# A minibinder against a bacterial DUF438 domain-containing protein

A lysine on a surface loop is the landmark of this site, with both helices and a strand of the starting binder gathered around it. It belongs to a bacterial DUF438 domain-containing protein, shown here as what may be a single domain.

Target: MANHVVGVLRHIRRGDVTMIEKLSKEQLEGILEAVPVEISFVDENDLVRFWNKHETRIFKRPISVIGKSVQNCHPKRSVDKVNQILSDFKEGKRDSAEFWINLGERKIYLRYFAVRDKAGRYLGTLEATQDITEIKKIEGEKRLLEY

Starting binder, 88 residues: GNEDADEIFELLFDLKDAGSDADELVDPLYEMYSEANSGDPDLPDEVNVEFEYEGESYSASYSSSSNRYSFSPNLLATLRAALERARQ

Structure prediction before any mutation:
């Protein structure tokens, strides 16, 4: 009886919240800047709340876009598509969308992900953007520190 | 030049937030920003805007092949002055 209760409590406490709380703000910011993907996050009200890669972004995000509707980052000709994706995520019709474009010689891979809590409630949308030009060329294996 | 683009777009959005009445400055720069930074598959290879503000002509361009911007004449002082006025 007691061992089962202790086991459940340890599992619950190891789960979800404490890992993020163990990071300093500097560590969290550094991790997000080090991730080799441009990300941005809009909340359930379509407001821009976060983006990383302040120095190296392909698609620029001024600090002043924080707290503004994501539609303010898109030309009028594309806003309908943005709104359709957001609506589909909010209604549960899909959980991701992807496309890719050429930017000169580079291949840019864009993905949108619905972000949901454990109960499935929509929290917002994550955009992930990556230059995959060199990734597409990888062949064979390269061992760590081998070169 | 291109190194000014990040500050230009910060000032642009600050100016929009302040409720500036400088639409002839804000609107074309916002159009260029949104065209260049949307990731839209229909984005043309170049985005070019030309406009006049307070009697002076400006040209702004973006090339997708290089991911670089050009501004002529330089917009930093113009945007800073417009923002200062908007915040009064």
């Amino acid at each position: 009886m007691a061992n089962h209760v202790v086991g459940v409590l340890r599992h619950i406490r190891r789960g979800d919240v404490t890992m993020i709380e163990k990071l300093s703000k500097e560590q969290l910011e550094g991790i997000l800047e080090a991730v080799p993907v441009e990300i941005s996050f809009v909340d359930e009200n379509d407001l821009v709340r976060f983006w990383n890669k302040h120095e190296t972004r392909i698609f620029k995000r001024p600090i002043s876009v924080i707290g503004k509707s994501v539609q303010n980052c898109h030309p009028k000709r594309s806003v309908d598509k943005v709104n359709q994706i957001l609506s589909d995520f909010k209604e549960g019709k899909r959980d991701s969308a992807e496309f890719w474009i050429n930017l000169g010689e580079r291949k840019i891979y864009l993905r949108y992900f619905a972000v949901r809590d454990k109960a499935g409630r929509y929290l917002g949308t994550l955009e992930a953007t990556q230059d995959i030009t060199e990734i597409k060329k990888i062949e064979g294996e390269k061992r760590l520190l081998e070169y | 030049g291109n190194e000014d683009a990040d500050e230009i777009f910060e000032l642009l959005f600050d100016l929009k937030d302040a409720g500036s009445d400088a639409d002839e400055l804000v609107d074309p720069l916002y159009e260029m920003y949104s065209e260049a930074n949307s990731g839209d598959p229909d984005l043309p290879d170049e985005v070019n805007v030309e406009f006049e503000y307070e009697g002076e002509s400006y040209s702004a361009s973006y090339s997708s092949s290089s991911n670089r911007y050009s501004f002529s004449p330089n917009l930093l002082a113009t945007l800073r002055a417009a923002l200062e006025r908007a915040r009064q």

All structures and binding effects here are computed from modelled interfaces, not measured.

The lysine is target Lys60. Binder helix 1 runs past it and along target Pro62 to Lys68, helix 2 reaches target Asn72 to Arg77, and the loop after helix 2 approaches the target's strands. Every change is in the binder, and each mutant is compared with the parent, the best design so far.

## The loop after helix 2 and the salt bridges

The p.Pro41His change replaces a loop proline that rests on target Phe99 and Ile101. Predicted binding is about the same. The histidine lies against target Arg77 instead, while binder Asp40 gains packing and a hydrogen bond with target His74. One set of contacts seems to have been traded for another of similar worth.

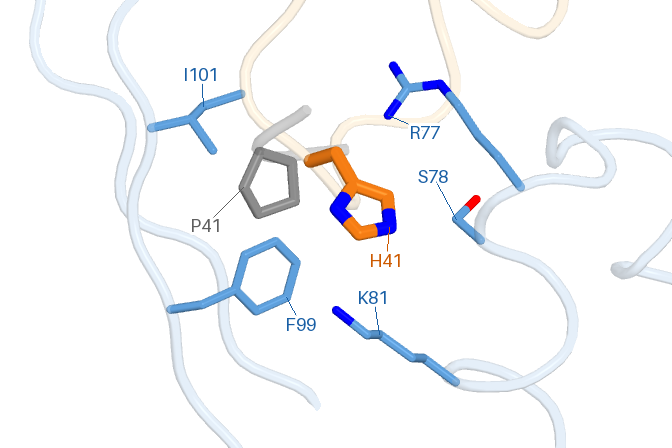
Close-up of p.Pro41His near target Arg77, Phe99 and Ile101, with the old side chain gray, the new one orange and the target's residues blue. Each close-up shows one of several predicted models, with close polar atoms joined by dashes; the discussion ignores those that don't recur across predictions.

In p.Asp6Ser + p.Glu35Leu, two acids are replaced: Asp6 forms a salt bridge with target Lys60, and Glu35 forms one with target Arg77 while leaning on Pro75. The pair is expected neither to help nor to hurt. Both new residues only graze those partners, and binder Pro41 leaves target Phe99. These salt bridges may be worth little because water competes for exposed charges.

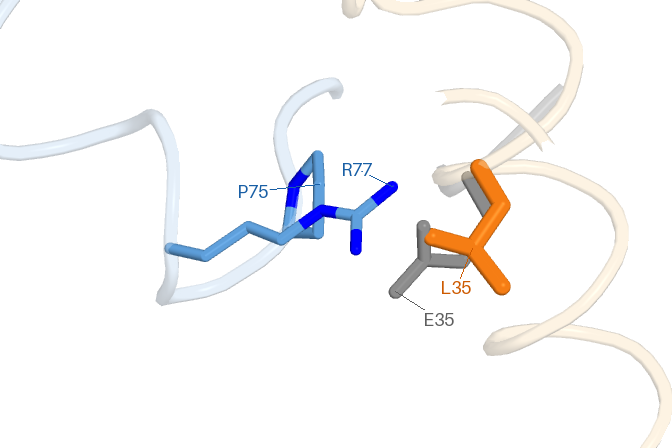
The p.Glu35Leu change beside target Pro75 and Arg77.

## Strand 1

The p.Val47Leu change falls in strand 1, where the valine has no lasting contact with the target. Predicted binding is stronger, and this mutant becomes the parent. Leucine stays clear of the target too, so contacts do not explain the gain. It might improve the binder's own packing.

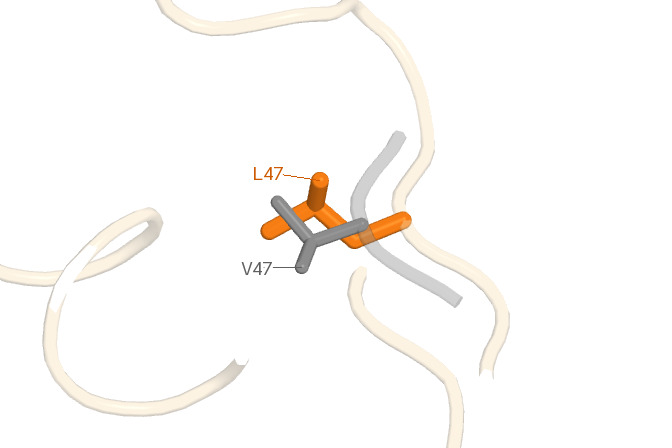
The p.Val47Leu change, with no target residue near enough to draw.

## The helix faces

Glu10, in helix 1, sits against target Pro62 and Ile63 and hydrogen-bonds to the backbone of Ile63 and Ser64, as well as to the Ser64 side chain. Shortening it with p.Glu10Asp leaves predicted binding essentially unchanged. Aspartate retains the Pro62 contact and backbone-mediated hydrogen bonds with Ile63 and Ser64, which may be the most useful part of the arrangement.

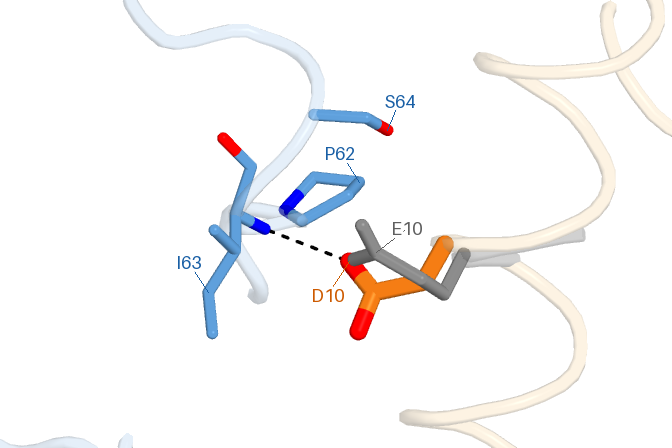
The p.Glu10Asp change beside target Pro62, Ile63 and Ser64.

On helix 2, p.Tyr30Thr removes a ring that lies on target Asn72 and hydrogen-bonds to its backbone. The change is expected to make little difference. Threonine makes no regular contact with the target, which suggests that the tyrosine contributes little.

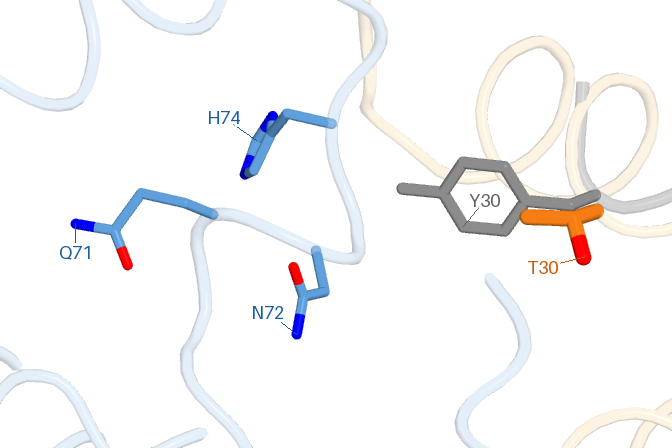
The p.Tyr30Thr change near target Gln71, Asn72 and His74.

The mutant p.Phe13Gly + p.Asn37Asp alters both helices. Phe13 covers target Pro62 and Val65, while Asn37 nestles against target Phe59 and Lys60 and makes backbone-mediated hydrogen bonds with Lys60 and Arg61. Predicted binding is far weaker, and the model cannot place the binder reliably. Glycine removes a hydrophobic ring and tends to loosen a helix, and aspartate lacks the amide with which asparagine can donate to a backbone carbonyl. Either or both could be responsible.

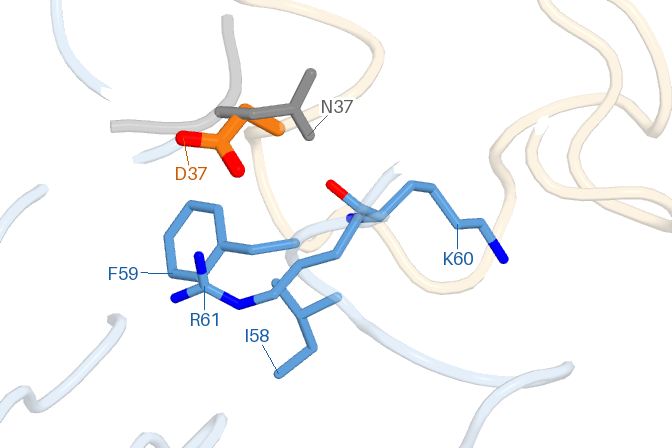
The p.Asn37Asp change beside target Phe59, Lys60 and Arg61.

With p.Tyr30His + p.Ser34Ala, the tyrosine on target Asn72 changes together with a serine that touches target Pro75. The combination is expected to help and becomes the parent, which already carries Leu47. His30 keeps the hydrogen bond to the Asn72 backbone, and Ala34 fits against both target His74 and Pro75. Alanine favors helices and can sit against rings without burying a hydroxyl, a plausible benefit, though neither change is tested alone.

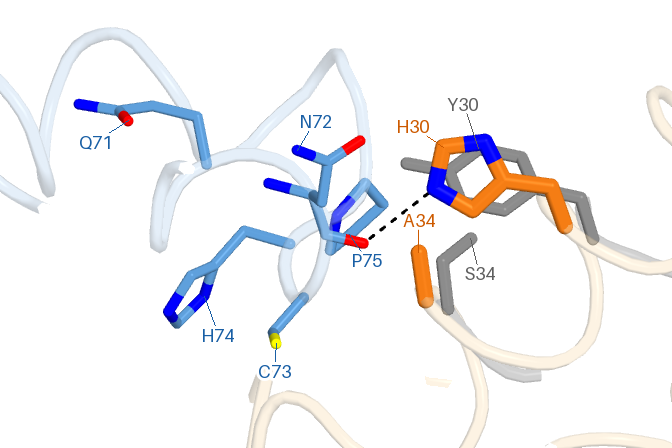
The p.Tyr30His and p.Ser34Ala changes near target Asn72, His74 and Pro75.

## The end of helix 2 and its loop

In p.Ser38Arg + p.Leu43Pro, the loop loses a serine that rests on target His74 and a leucine that just brushes target Arg77 and Leu103. This is expected to hurt badly. Arg38 reaches target His74 and Pro75 but brings its positive charge close to Arg77. Pro43 has no persistent target contact, and binder Asp40 loses its hydrogen bond to target Ser78. Charge repulsion, a loop distorted by proline, or both may account for the loss.

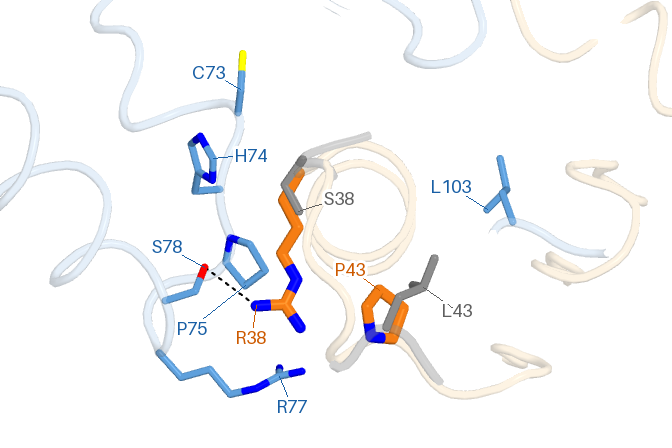
The p.Ser38Arg and p.Leu43Pro changes with target His74, Pro75, Arg77 and Leu103.

The p.Ala36Gly change trims a helix 2 residue that only skims target Phe59. Predicted binding holds level. Glycine skims the same ring, so the methyl group probably does little at the interface.

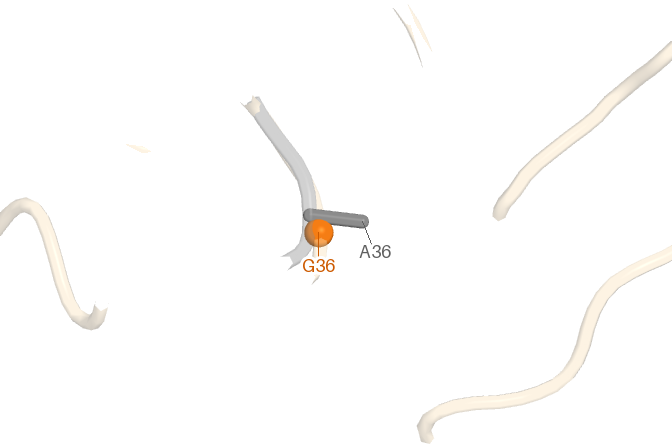
The p.Ala36Gly change, with no target residue within drawing range.

## Contacts along the target backbone

The mutant p.Glu10Ile + p.Tyr33His alters two residues that meet target Pro62. Glu10 also hydrogen-bonds to target Ile63 and Ser64, and Tyr33 lies against target Lys60 and Cys73 while bonding to the Lys60 backbone. Predicted binding is much weaker, with no dependable bound arrangement. Isoleucine's side chain cannot hydrogen-bond, and histidine is probably too short to stand in for the tyrosine hydroxyl. Their separate costs are unknown.

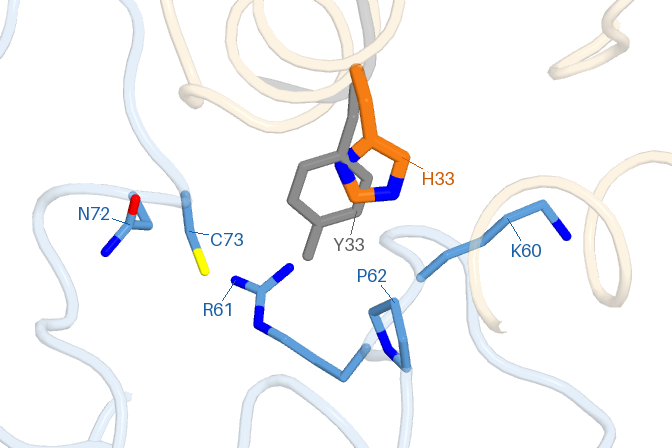
The p.Tyr33His change, laid onto the parent's pose, near target Lys60, Pro62 and Cys73.

## Loop position 40 and helix position 10

Binder Asp40 pairs with the charge of target Arg77 and hydrogen-bonds to Ser78. Lengthening it through p.Asp40Glu has no clear effect on predicted binding. Glutamate lies on Ser78 and keeps that hydrogen bond, but the salt bridge goes, as does the contact between binder Asn67 and target Leu103. This charge pair also appears dispensable.

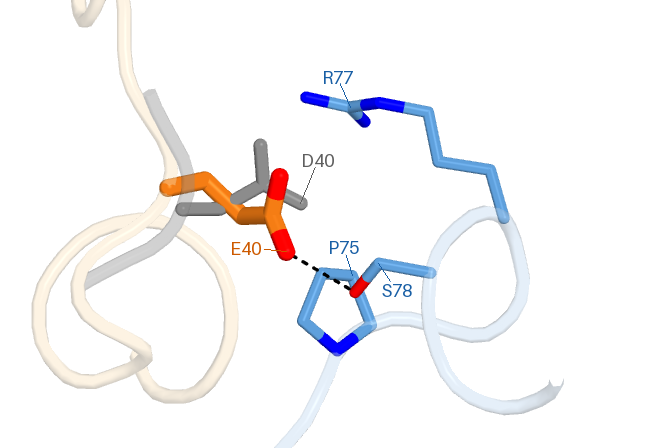
The p.Asp40Glu change beside target Pro75, Arg77 and Ser78.

The p.Glu10Pro change returns to the glutamate that bonds with target Ile63 and Ser64. Predicted binding is weaker. Proline keeps the Pro62 contact and a backbone hydrogen bond with Ser64, but loses Ile63. Binder Phe9 and Asp17 gain packing on target Pro62 and Lys68, respectively, while binder Phe13 leaves target Ser64 and binder Asp40 loses its bond to target Ser78. Since aspartate preserves the Ile63 bond and is tolerated, losing that bond is a likely cause, along with the strain proline puts on a helix.

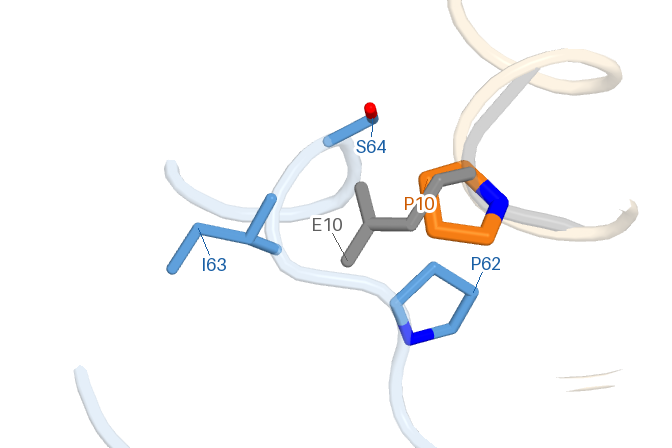
The p.Glu10Pro change beside target Pro62, Ile63 and Ser64.

## Around target His74 to Ser78

In p.Ala34Val + p.Glu35Met, the changes fall on the alanine against target His74 and Pro75 and the glutamate that touches Pro75 and pairs with Arg77. Predicted binding is far weaker, and no trustworthy pose emerges. An earlier mutant tolerates leucine at 35, so suspicion leans toward Val34, whose branching next to the backbone suits helices poorly and could crowd the target. Methionine is not ruled out.

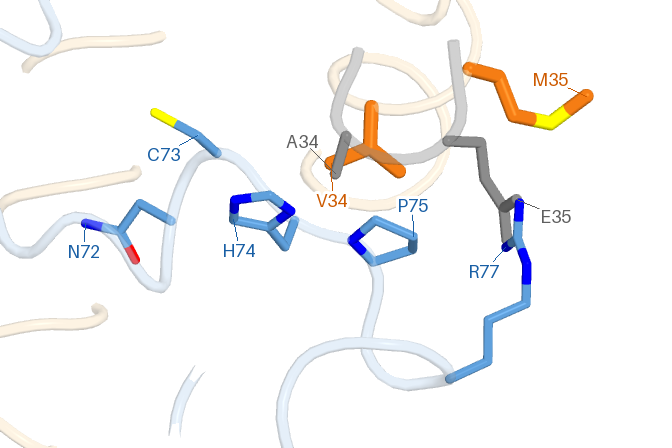
The p.Ala34Val and p.Glu35Met changes near target His74, Pro75 and Arg77.

The mutant p.Asp40Thr + p.Asp42Gly removes two loop acids. Asp40 engages target Arg77 and Ser78, and Asp42 lies against Arg77 with a backbone hydrogen bond. Little change in binding is predicted. Thr40 keeps the Ser78 bond and touches Pro75, Arg77 and Ser78, while Gly42 hardly reaches Arg77. Binder Glu35 now packs against that arginine and binder Pro41 makes a backbone hydrogen bond with it, perhaps making up the difference.

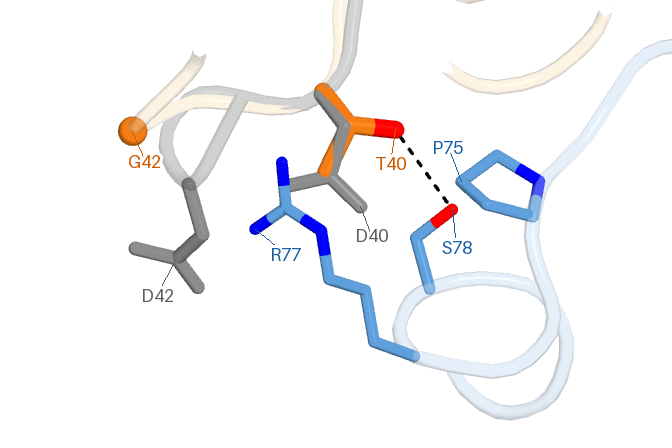
The p.Asp40Thr and p.Asp42Gly changes beside target Pro75, Arg77 and Ser78.

Next, p.Ala34Asn + p.Ser65Leu replaces the alanine on target His74 and Pro75 and a binder loop serine at the fringe of target Gly104. Predicted binding matches the parent's. Asn34 contacts target Cys73, His74 and Pro75 and hydrogen-bonds to the backbone of Asn72 and His74. Leu65 remains marginal, and binder Asp40 loses its bond to target Ser78. Position 34 thus seems able to hold more than alanine, so any trouble with valine is more likely one of shape or polarity than size.

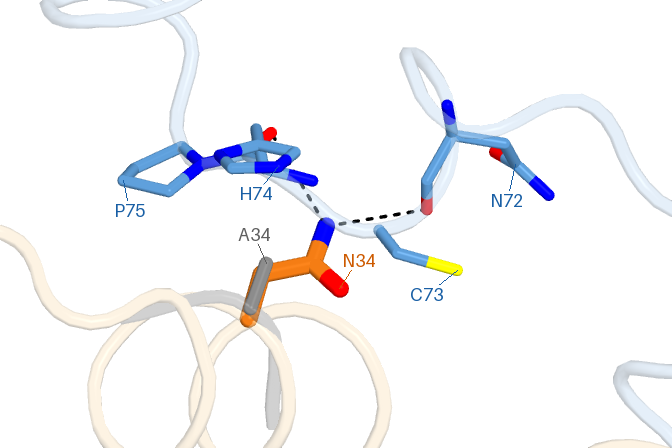
The p.Ala34Asn change beside target Asn72, Cys73, His74 and Pro75.

## The edges of the interface

Asp14, in helix 1, hydrogen-bonds to target Ser64. Extending it with p.Asp14Glu is expected to be about neutral. Glutamate scarcely reaches the serine, and binder Asp40 again lets go of target Ser78, suggesting that neither hydrogen bond is essential.

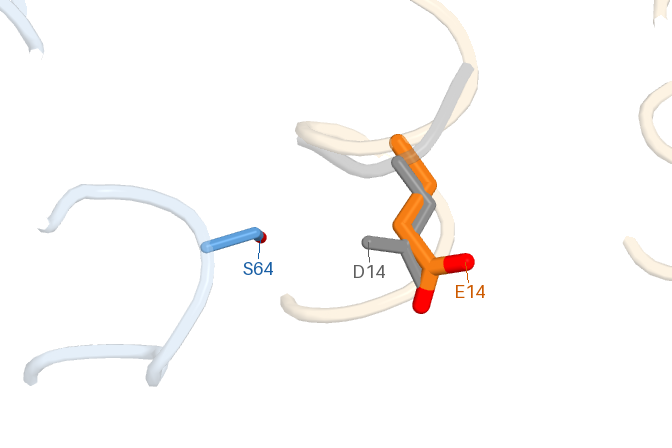
The p.Asp14Glu change beside target Ser64.

The p.Pro41His change is now made in the parent carrying His30, Ala34 and Leu47, where the proline rests on target Ile101 but not Phe99. Predicted binding is stronger, and the change is kept. His41 lies against target Arg77 and Ser78 and hydrogen-bonds to Ser78. Binder Asp40 gives up its Arg77 salt bridge for packing and a hydrogen bond with target His74. Binder Asp17 gains packing on target Lys68, while binder Asn67 leaves target Ile58 and Leu103.

The same change is neutral in the starting design. Here the proline has less to lose and the histidine also engages Ser78, which may explain the difference.

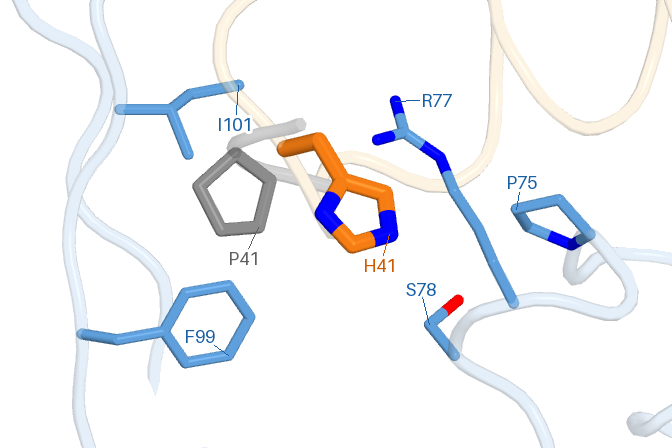
The p.Pro41His change near target Arg77, Ser78, Phe99 and Ile101.

## What the predictions favor

The best design overall is p.Tyr30His + p.Ser34Ala + p.Pro41His + p.Val47Leu. Its modelled interface is confident, and its predicted binding is far stronger than that of the starting design.

Final binder: GNEDADEIFELLFDLKDAGSDADELVDPLHEMYAEANSGDHDLPDELNVEFEYEGESYSASYSSSSNRYSFSPNLLATLRAALERARQ

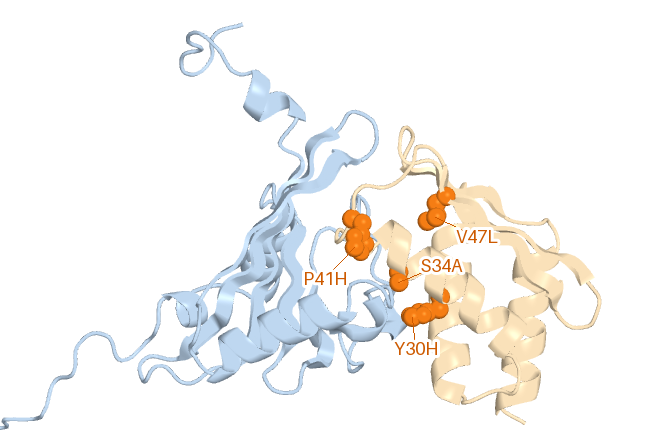
The final complex, with the target pale blue, the binder pale orange and the side chains that differ from the start as orange spheres.

The predictions favor a binder that covers target Phe59 to Val65 and hydrogen-bonds to the backbone there. That means an acid at binder position 10, either glutamate or aspartate. It probably also means keeping aromatic Phe13 and Tyr33 on target Pro62 and the Asn37 amide by target Lys60, although these are changed only in pairs.

Against target Asn72 to Ser78, the preferred set is histidine at binder position 30 with alanine at 34, a small serine at 38 and, in that setting, histidine at 41. Leucine is favored at 47, away from the target. The salt bridges from binder positions 6, 35 and 40 look optional, as does the hydrogen bond from 14.

Proline at 10 is predicted to hurt. The paired changes also argue, less specifically, against stripping the ring from 13, charging 37, putting isoleucine at 10, histidine at 33, valine at 34 or proline at 43, and bringing a positive charge close to target Arg77.